# Designing a minibinder against an MqsR family toxin

The target is a bacterial type II toxin-antitoxin system MqsR family toxin.

Target sequence: MGATYDLGLIKSLVAQNRYLITKSAMQTALEIGFDDVDIIECIVEELAESHFYKTMPAIMAKAVGLWQDVYRIYFRSQHVYLKLQINAQTKAVIISFKEDTSLH

Starting binder sequence: QTFYDWVLESDLSEEEKRRLLEEYENDPFYAPILEEFFQSGLASGMSPKDAVLYALQIFFDDDD

Structure prediction before any mutation:
């Protein structure tokens, strides 16, 4: 079983400006040199199904069992750990965008 | 019901409530987003308590 959420739909939602970036994701992206425009480009233009790493439960939501999909991608000379979901309002949510320290 | 109302009525410690409400009050860009996460949790079938905890992912990342 691959990703919980269809990546093509995520790309479409992001391209339609139907997305949210968490405060923590925005902060960690900035720490490695990327702003919101870079995050959008990474997802829409570069991210592929081959970058899928794993699905994991949403933080703080253990009882409900909501899942989030993790991707790992080499983008502009940075190893990026990217965590995504689609919310109940049908928006793409960038939960994490940070340096990928899980090289193995 | 708003995220603010449910935090006040939750069983979180007074210190936890104070920290969360200070973040909510001091970050007007993310306050509406926090409400959207809370309402999304409710729409997914979470109790209000669980929806508050779910909305906290705005501020925290569980993988470092």
């Amino acid at each position: 079983m691959g990703a919980t959420y269809d990546l093509g739909l995520i790309k479409s939602l992001v391209a339609q400006n139907r997305y949210l970036i968490t405060k923590s994701a925005m902060q960690t992206a900035l720490e490695i040199g990327f702003d919101d425009v870079d995050i959008i480009e990474c997802i829409v233009e570069e991210l592929a199904e081959s970058h899928f790493y794993k699905t994991m439960p949403a933080i703080m939501a253990k009882a409900v069992g909501l899942w989030q999909d993790v991707y790992r991608i080499y983008f502009r000379s940075q190893h990026v750990y990217l965590k995504l979901q689609i919310n109940a309002q049908t928006k793409a949510v960038i939960i994490s965008f940070k340096e990928d320290t899980s090289l193995h | 019901q708003t995220f603010y109302d449910w935090v006040l009525e939750s069983d979180l410690s007074e210190e936890e409530k104070r920290r969360l409400l200070e973040e909510y009050e001091n970050d007007p860009f993310y306050a509406p987003i926090l409400e959207e996460f809370f309402q999304s949790g409710l729409a997914s079938g979470m109790s209000p308590k669980d929806a508050v905890l779910y909305a906290l992912q705005i501020f925290f990342d569980d993988d470092d």

Nothing here is measured experimentally: all structures and binding outcomes are computational predictions.

## Design 1

What do the binder swaps E36I/D62I/D63L do to the starting design, the first reference?

Prediction: The design ranks far worse, with no reliable placement on the target. In the reference, binder E36 in helix 3 forms a salt bridge with target K91, and D62 and D63 in the C-terminal tail pair with target K83. Hydrophobic replacements cannot balance these lysines, a likely cost.

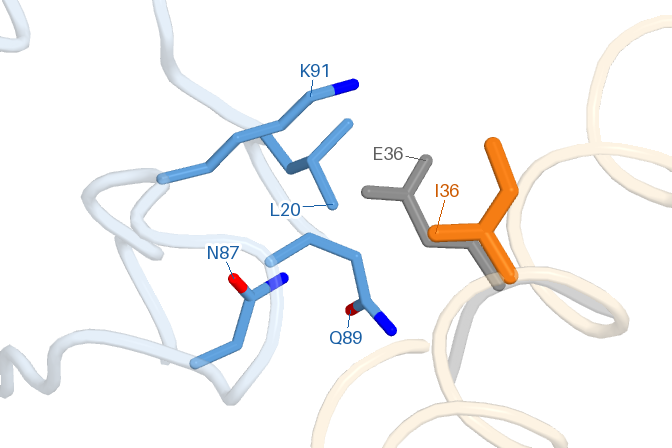
E36I, overlaid on the reference pose near target L20, N87, Q89 and K91, with the old side chain gray, the new one orange and target residues blue. In every panel, a dashed line is a polar contact in that particular model; the discussion ignores those that don't recur across predictions.

## Design 2

How does I33A/F59Y/F60N fare?

Prediction: It ranks far worse, and its binding mode is uncertain. In the reference, binder I33 in helix 3 rests on target L20, F59 at the end of helix 4 rests on target K23, and neighboring F60 grazes target S24. Losing hydrophobic bulk at 33 and 60 may matter, but the swaps cannot be separated.

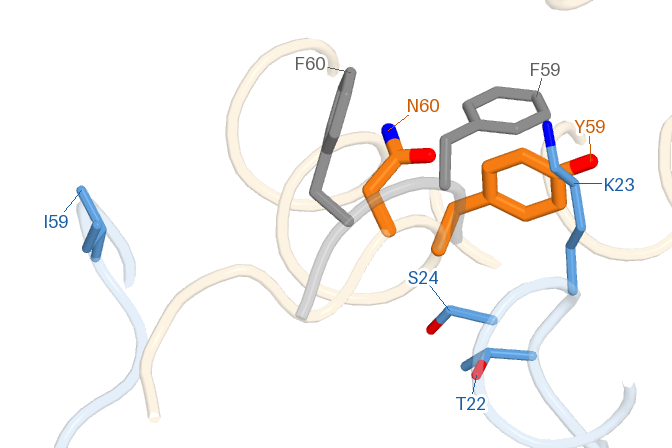
F59Y/F60N beside target T22, K23, S24 and I59.

## Design 3

What follows from E23I/Y30F/I33K?

Prediction: This design ranks worse and has no dependable pose. E23I removes the helix 2 carboxylate that pairs with target K23. In helix 3, Y30F drops a hydroxyl beside target T22 and K23, while I33K brings a charge to hydrophobic target L20. Either charge change could be unfavorable.

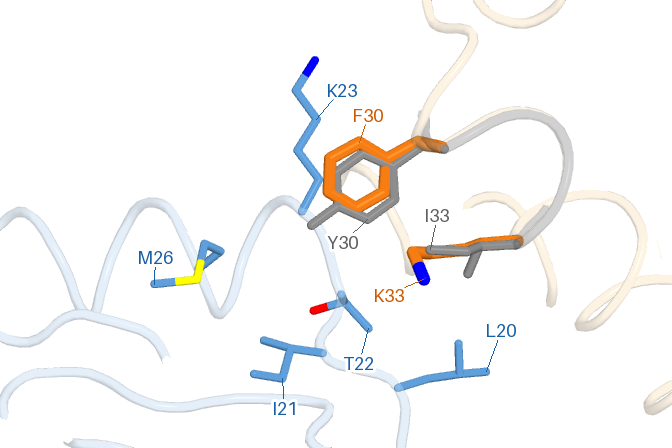
Y30F/I33K beside target L20, I21, T22, K23 and M26.

## Design 4

Where does E23D/I58V rank?

Prediction: It ranks far better and becomes the reference, carrying both swaps forward. Each shortens a side chain by one carbon while preserving its character. Binder D23 keeps the salt bridge to target K23, and V58 in helix 4 keeps the backbone hydrogen bonds to target K23 and S24. Binder Y30 loses its packing on target T22, so the contacts do not explain the gain.

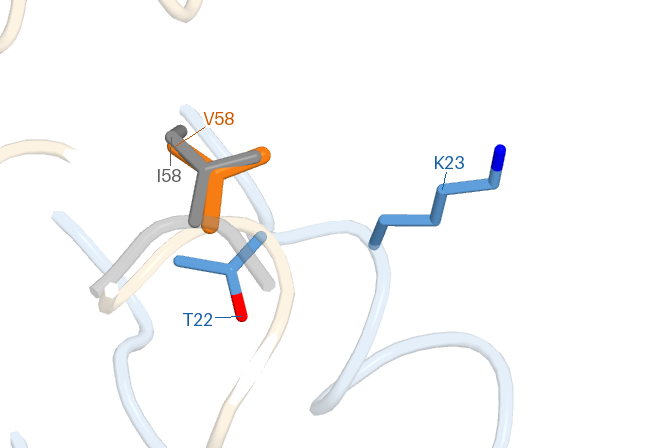
I58V beside target T22 and K23.

## Design 5

How does I33V/F59H/D63N compare with the reference?

Prediction: It ranks worse. Binder V33 packs against target L20, H59 adds packing on target T22 and hydrogen bonds to the backbone of target K23 and S24, and N63 reaches target I59. Elsewhere, binder Y54 loses its contacts with target A58 and Q85, and Q57 its backbone hydrogen bond to target S24. These helix 4 losses may outweigh the gains.

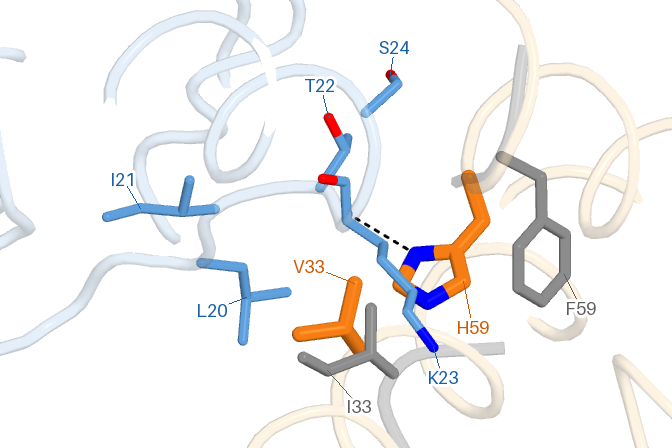
F59H/I33V beside target L20, I21, T22, K23 and S24.

## Design 6

What is the effect of F37L/F59H?

Prediction: The pair ranks worse. Binder F37 in helix 3 covers target T22, V93 and I95, whereas leucine only grazes V93. Binder H59 still lies against target K23, but E36 loses its hydrogen bond to target N87. Leucine seems too small for this largely hydrophobic patch, although it is not tested alone.

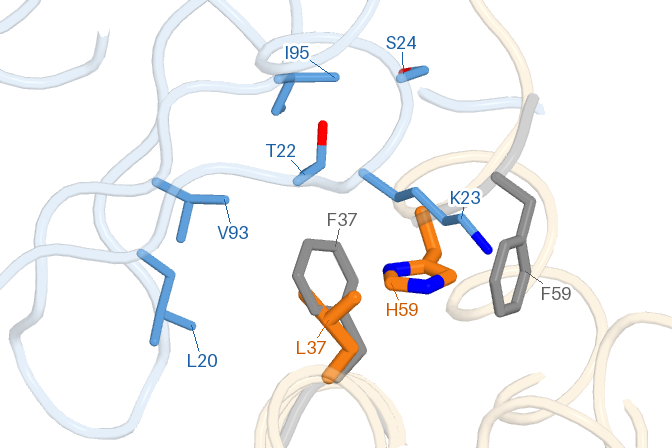
F59H/F37L beside target L20, T22, K23, S24, V93 and I95.

## Design 7

What happens with Y30I/L53M?

Prediction: The result ranks far worse, without a trustworthy pose. In the reference, binder Y30 leans on target K23, and L53 in helix 4 on target M60. Both replacements are hydrophobic, so shape may be at issue: isoleucine lacks a flat ring to lay along the lysine, and methionine is more flexible than leucine.

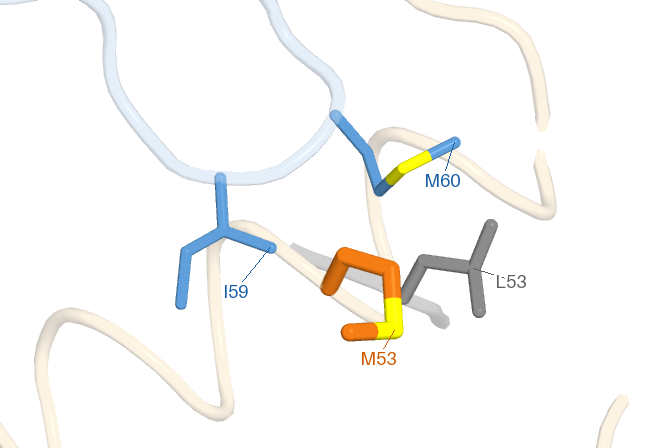
L53M, overlaid on the reference pose near target I59 and M60.

## Design 8

How does L53I/Q57N/D63N perform?

Prediction: It ranks far worse and cannot be placed with confidence. Binder Q57 in helix 4 normally hydrogen-bonds to target Q68 and packs on target I59, and the shorter asparagine may not reach. L53I also changes the branching next to target M60, while D63N removes a tail charge that hardly meets the target.

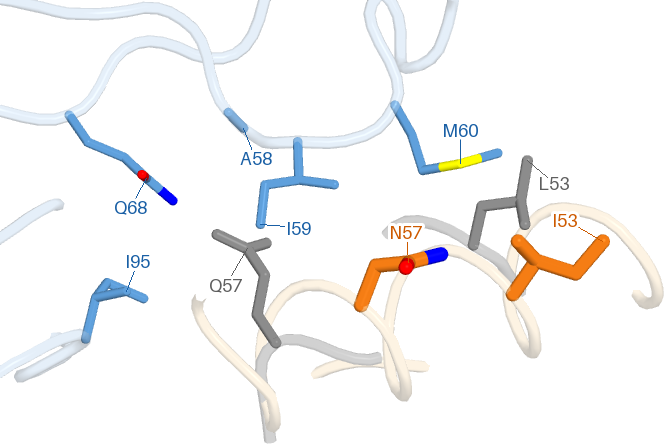
Q57N/L53I beside target A58, I59, M60, Q68 and I95.

## Design 9

What comes of F37L/A43K, both in helix 3?

Prediction: This pair ranks far worse. Binder K43 packs on target A88, which alanine only brushes, but L37 again gives up the ring's coverage of target T22, V93 and I95. Binder D23 and V58 also lose their salt bridge and backbone hydrogen bond to target K23. New contact at the edge apparently cannot offset these losses.

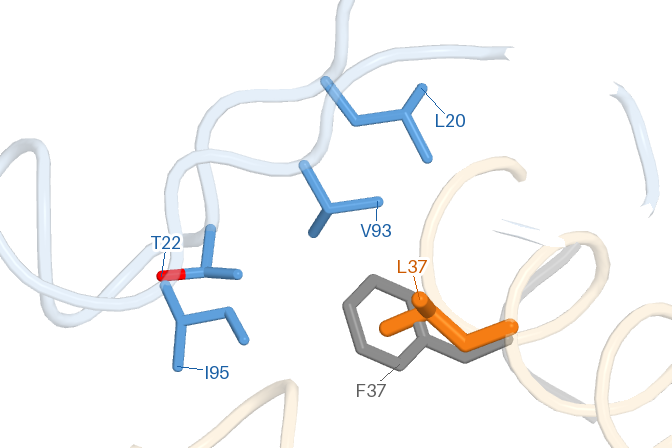
F37L beside target L20, T22, V93 and I95.

## Design 10

Where does I33T/M46S/F59E land?

Prediction: It ranks far worse, and no clear pose emerges. In the reference, binder M46, in the loop between helices 3 and 4, packs on target A61 and V64, F59 lies along target K23, and I33 skims target L20 and I21. All three become polar, probably sacrificing nonpolar contact, even though glutamate could in principle pair with the lysine.

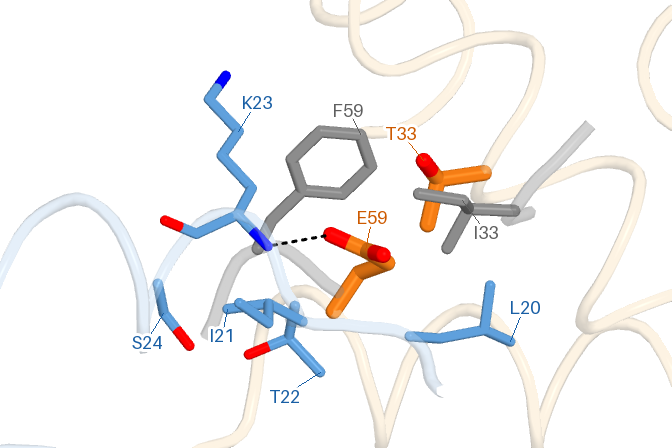
F59E/I33T beside target L20, I21, T22, K23 and S24.

## Design 11

What does E36K/F60Y/D61F do?

Prediction: The design ranks far worse, with its placement unresolved. Binder E36 normally bonds to target N87 and K91, and D61 in the tail to target S96 and K98. The swaps remove both acids and put a like charge near target K91, a plausible penalty. F60Y alters a residue with only marginal target contact.

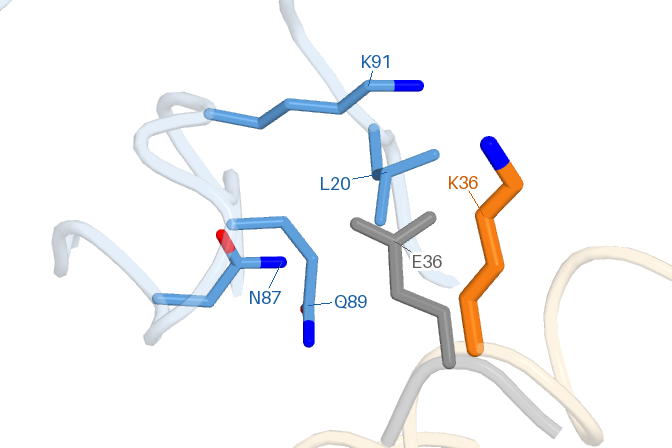
E36K beside target L20, N87, Q89 and K91.

## Design 12

How does Y30D/F59H rank?

Prediction: It ranks far worse and lacks a reliable pose. Both of the binder's original rings pack on target K23. Designs 5 and 6 keep a pose with H59, so suspicion falls on Y30D: aspartate complements the lysine's charge but offers little surface for its carbon chain.

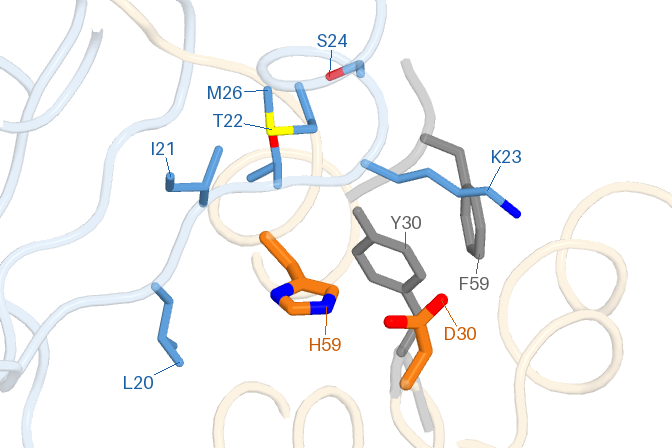
F59H/Y30D, overlaid on the reference pose near target T22, K23 and S24.

## Design 13

What is the outcome of D27P/V58A?

Prediction: It ranks far worse, leaving the binding mode in doubt. Binder D27, in the loop before helix 3, sits at the fringe of target K23, and proline removes its charge and restricts the backbone. Binder V58 bonds to target K23 and S24 through its backbone, which alanine could also do, so these bonds alone do not explain the drop.

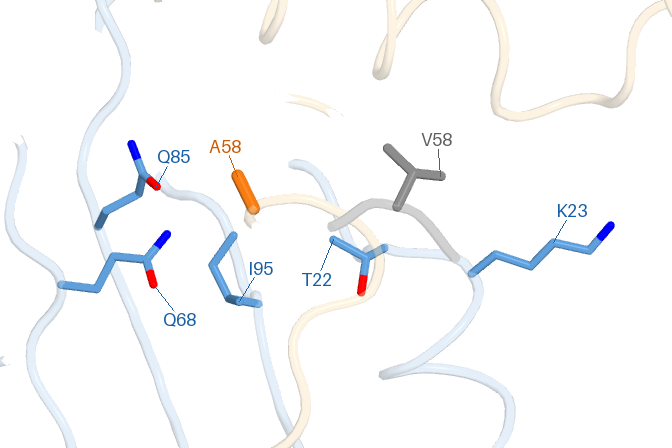
V58A, overlaid on the reference pose near target T22, K23, Q68, Q85 and I95.

## Design 14

What results from D5E/F37L?

Prediction: The pair ranks far worse. Binder position 5, in helix 1, has no steady target contact with either acid. Binder L37 only skims target L20 and V93, while D23 loses its salt bridge to target K23 and Q57 its hydrogen bonds to target S24 and Q68. With the other swap away from the interface, this is the strongest hint that position 37 needs its ring.

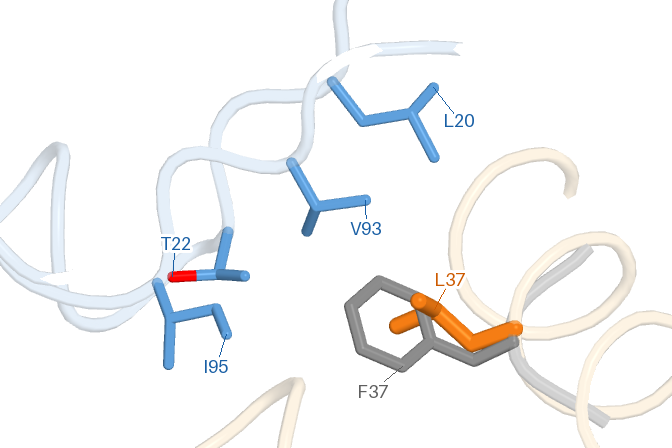
F37L beside target L20, T22, V93 and I95.

## Design 15

How does E36T/D62V compare?

Prediction: It ranks far worse, with no convincing placement. Threonine at binder position 36 lacks both the reach and the charge that glutamate offers target N87 and K91. Valine at 62 cannot form the salt bridge to target K83. As in design 1, losing these acids is the likely problem.

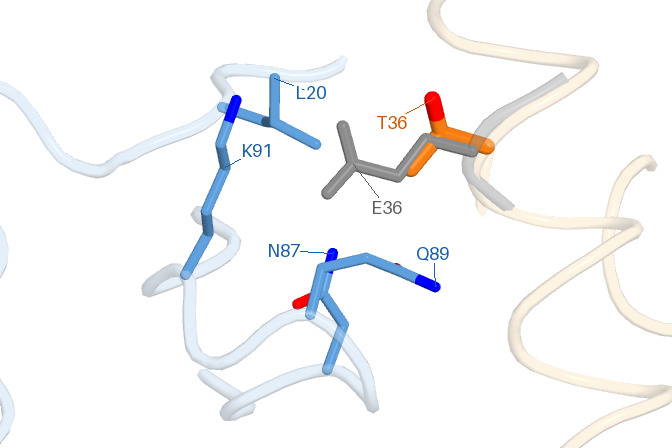
E36T beside target L20, N87, Q89 and K91.

## Design 16

What happens with Y4E/F59H/F60Y?

Prediction: The design ranks better, and all three swaps pass into the new reference. Binder position 4, in helix 1, stays clear of the target, and H59 preserves the packing on target K23. Binder Y60 now packs on target M60, as does L56, while L53 shifts to target K62 and M46 to target L66. This repacking may help, but no single swap can take the credit, and H59 also appears in designs that rank worse.

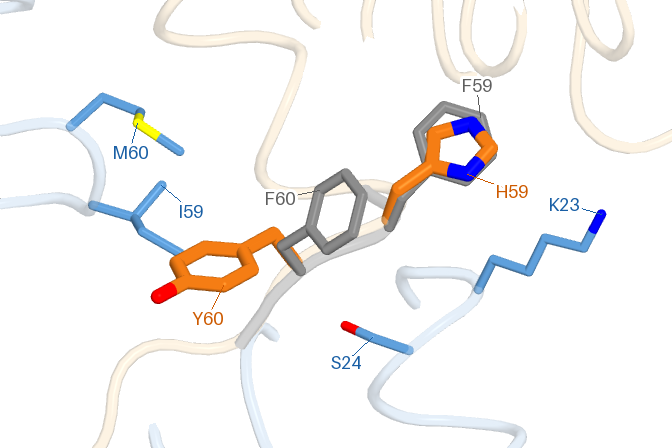
F59H/F60Y beside target K23, S24, I59 and M60.

## Design 17

How does Y30D/Q57L/Y60F fare?

Prediction: It ranks far worse, and its pose is unreliable. Y30D removes the binder ring lying on target T22 and K23, and Q57L removes the amide that hydrogen-bonds to target Q68. Y60F restores the starting residue in place of the tyrosine on target M60. The first two seem the likelier causes, echoing designs 12 and 8.

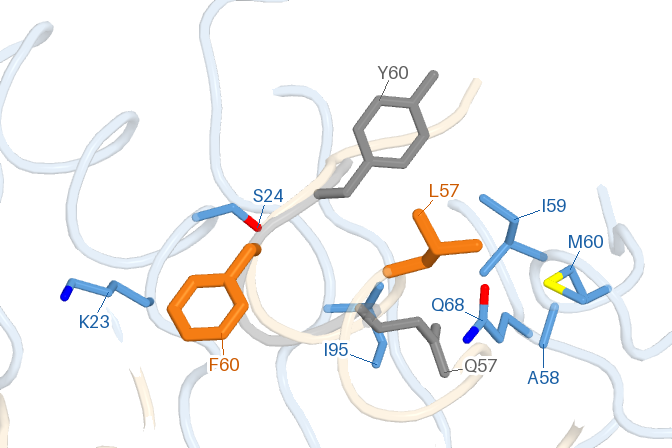
Q57L/Y60F beside target K23, S24, A58, I59, M60, Q68 and I95.

## Design 18

What is the effect of I33V/L53Q/Y60V?

Prediction: This combination ranks better and is carried forward as the reference. Binder Q53 packs on target M60, where L53 lay against target K62, and M46 regains target A61 and V64. Binder V33 and V60 only brush the target, and D27 and D61 lose salt bridges to target K23 and K83. Glutamine may suit a partly exposed site, offering carbons for packing and a polar tip for water, but the contacts do not fully explain the gain.

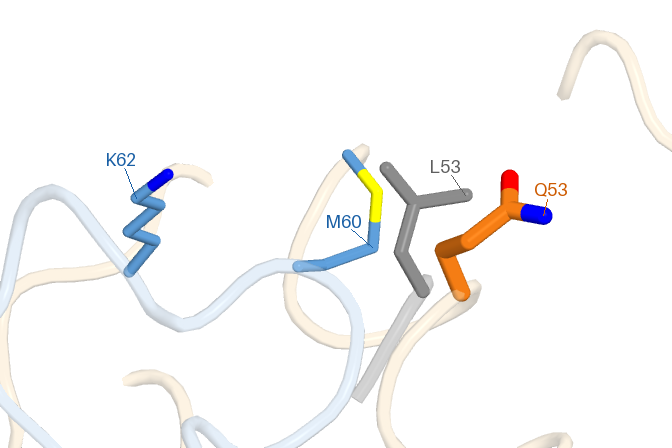
L53Q beside target M60 and K62.

## Design 19

What follows from D50N/D61N?

Prediction: The pair ranks far worse. Binder D50 in helix 4 only grazes target M60, and N50 makes no steady contact. Binder D61 hydrogen-bonds to target S96 and forms a salt bridge with target K98, and N61 does neither. Asparagine nearly matches aspartate in shape, so lost charge is the likely cause, most plausibly at 61. A regained salt bridge from binder D62 to target K83 does not compensate.

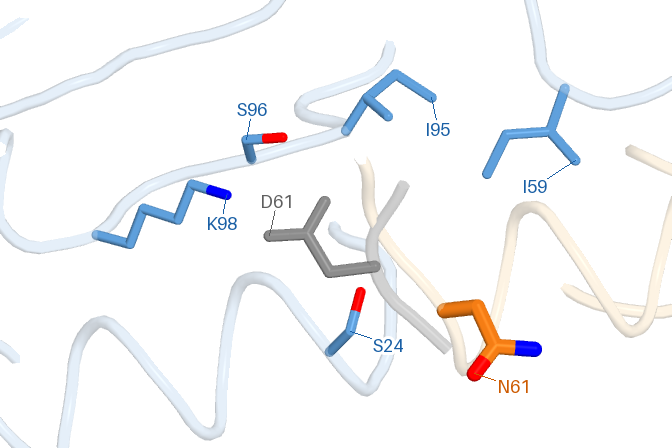
D61N beside target S24, I59, I95, S96 and K98.

## What this target wants from a binder

Design 18 is the best overall. It carries Y4E/E23D/I33V/L53Q/I58V/F59H/F60V, ranks far better than the start and has a confidently predicted interface.

Final binder sequence: QTFEDWVLESDLSEEEKRRLLEDYENDPFYAPVLEEFFQSGLASGMSPKDAVQYALQVHVDDDD

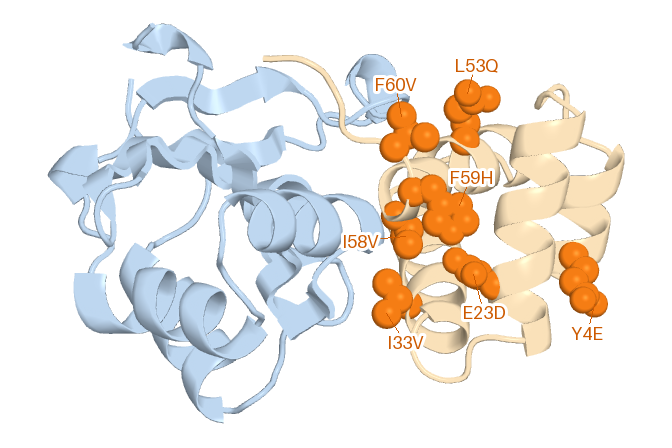
The final complex, with the target pale blue, the binder pale orange and side chains that differ from the start as orange spheres.

The predictions favor a hydrophobic center flanked by well-placed acids. Binder F37 covers the target's strand residues L20, V93 and I95, along with T22. The rings of binder Y30 and H59 lie against target K23. Binder M46, Q53 and Y54 pack on the target surface formed by A58, M60, A61, V64 and L66.

Around these contacts, the predictions favor acids at binder positions 23, 36 and 61, paired with target K23, K91 and K98. Helix 4 supplies hydrogen bonds, from binder Y54 to target Q85, from Q57 to target Q68, and from the V58 backbone to target K23 and S24. Valine is tolerated at the lightly engaged binder positions 33 and 60.

Since every design combines swaps, the cautions are inferences. The predictions argue against shrinking binder F37 to leucine, removing the ring at 30, shortening Q57 or making it hydrophobic, and neutralizing or reversing the acids that face the target's lysines.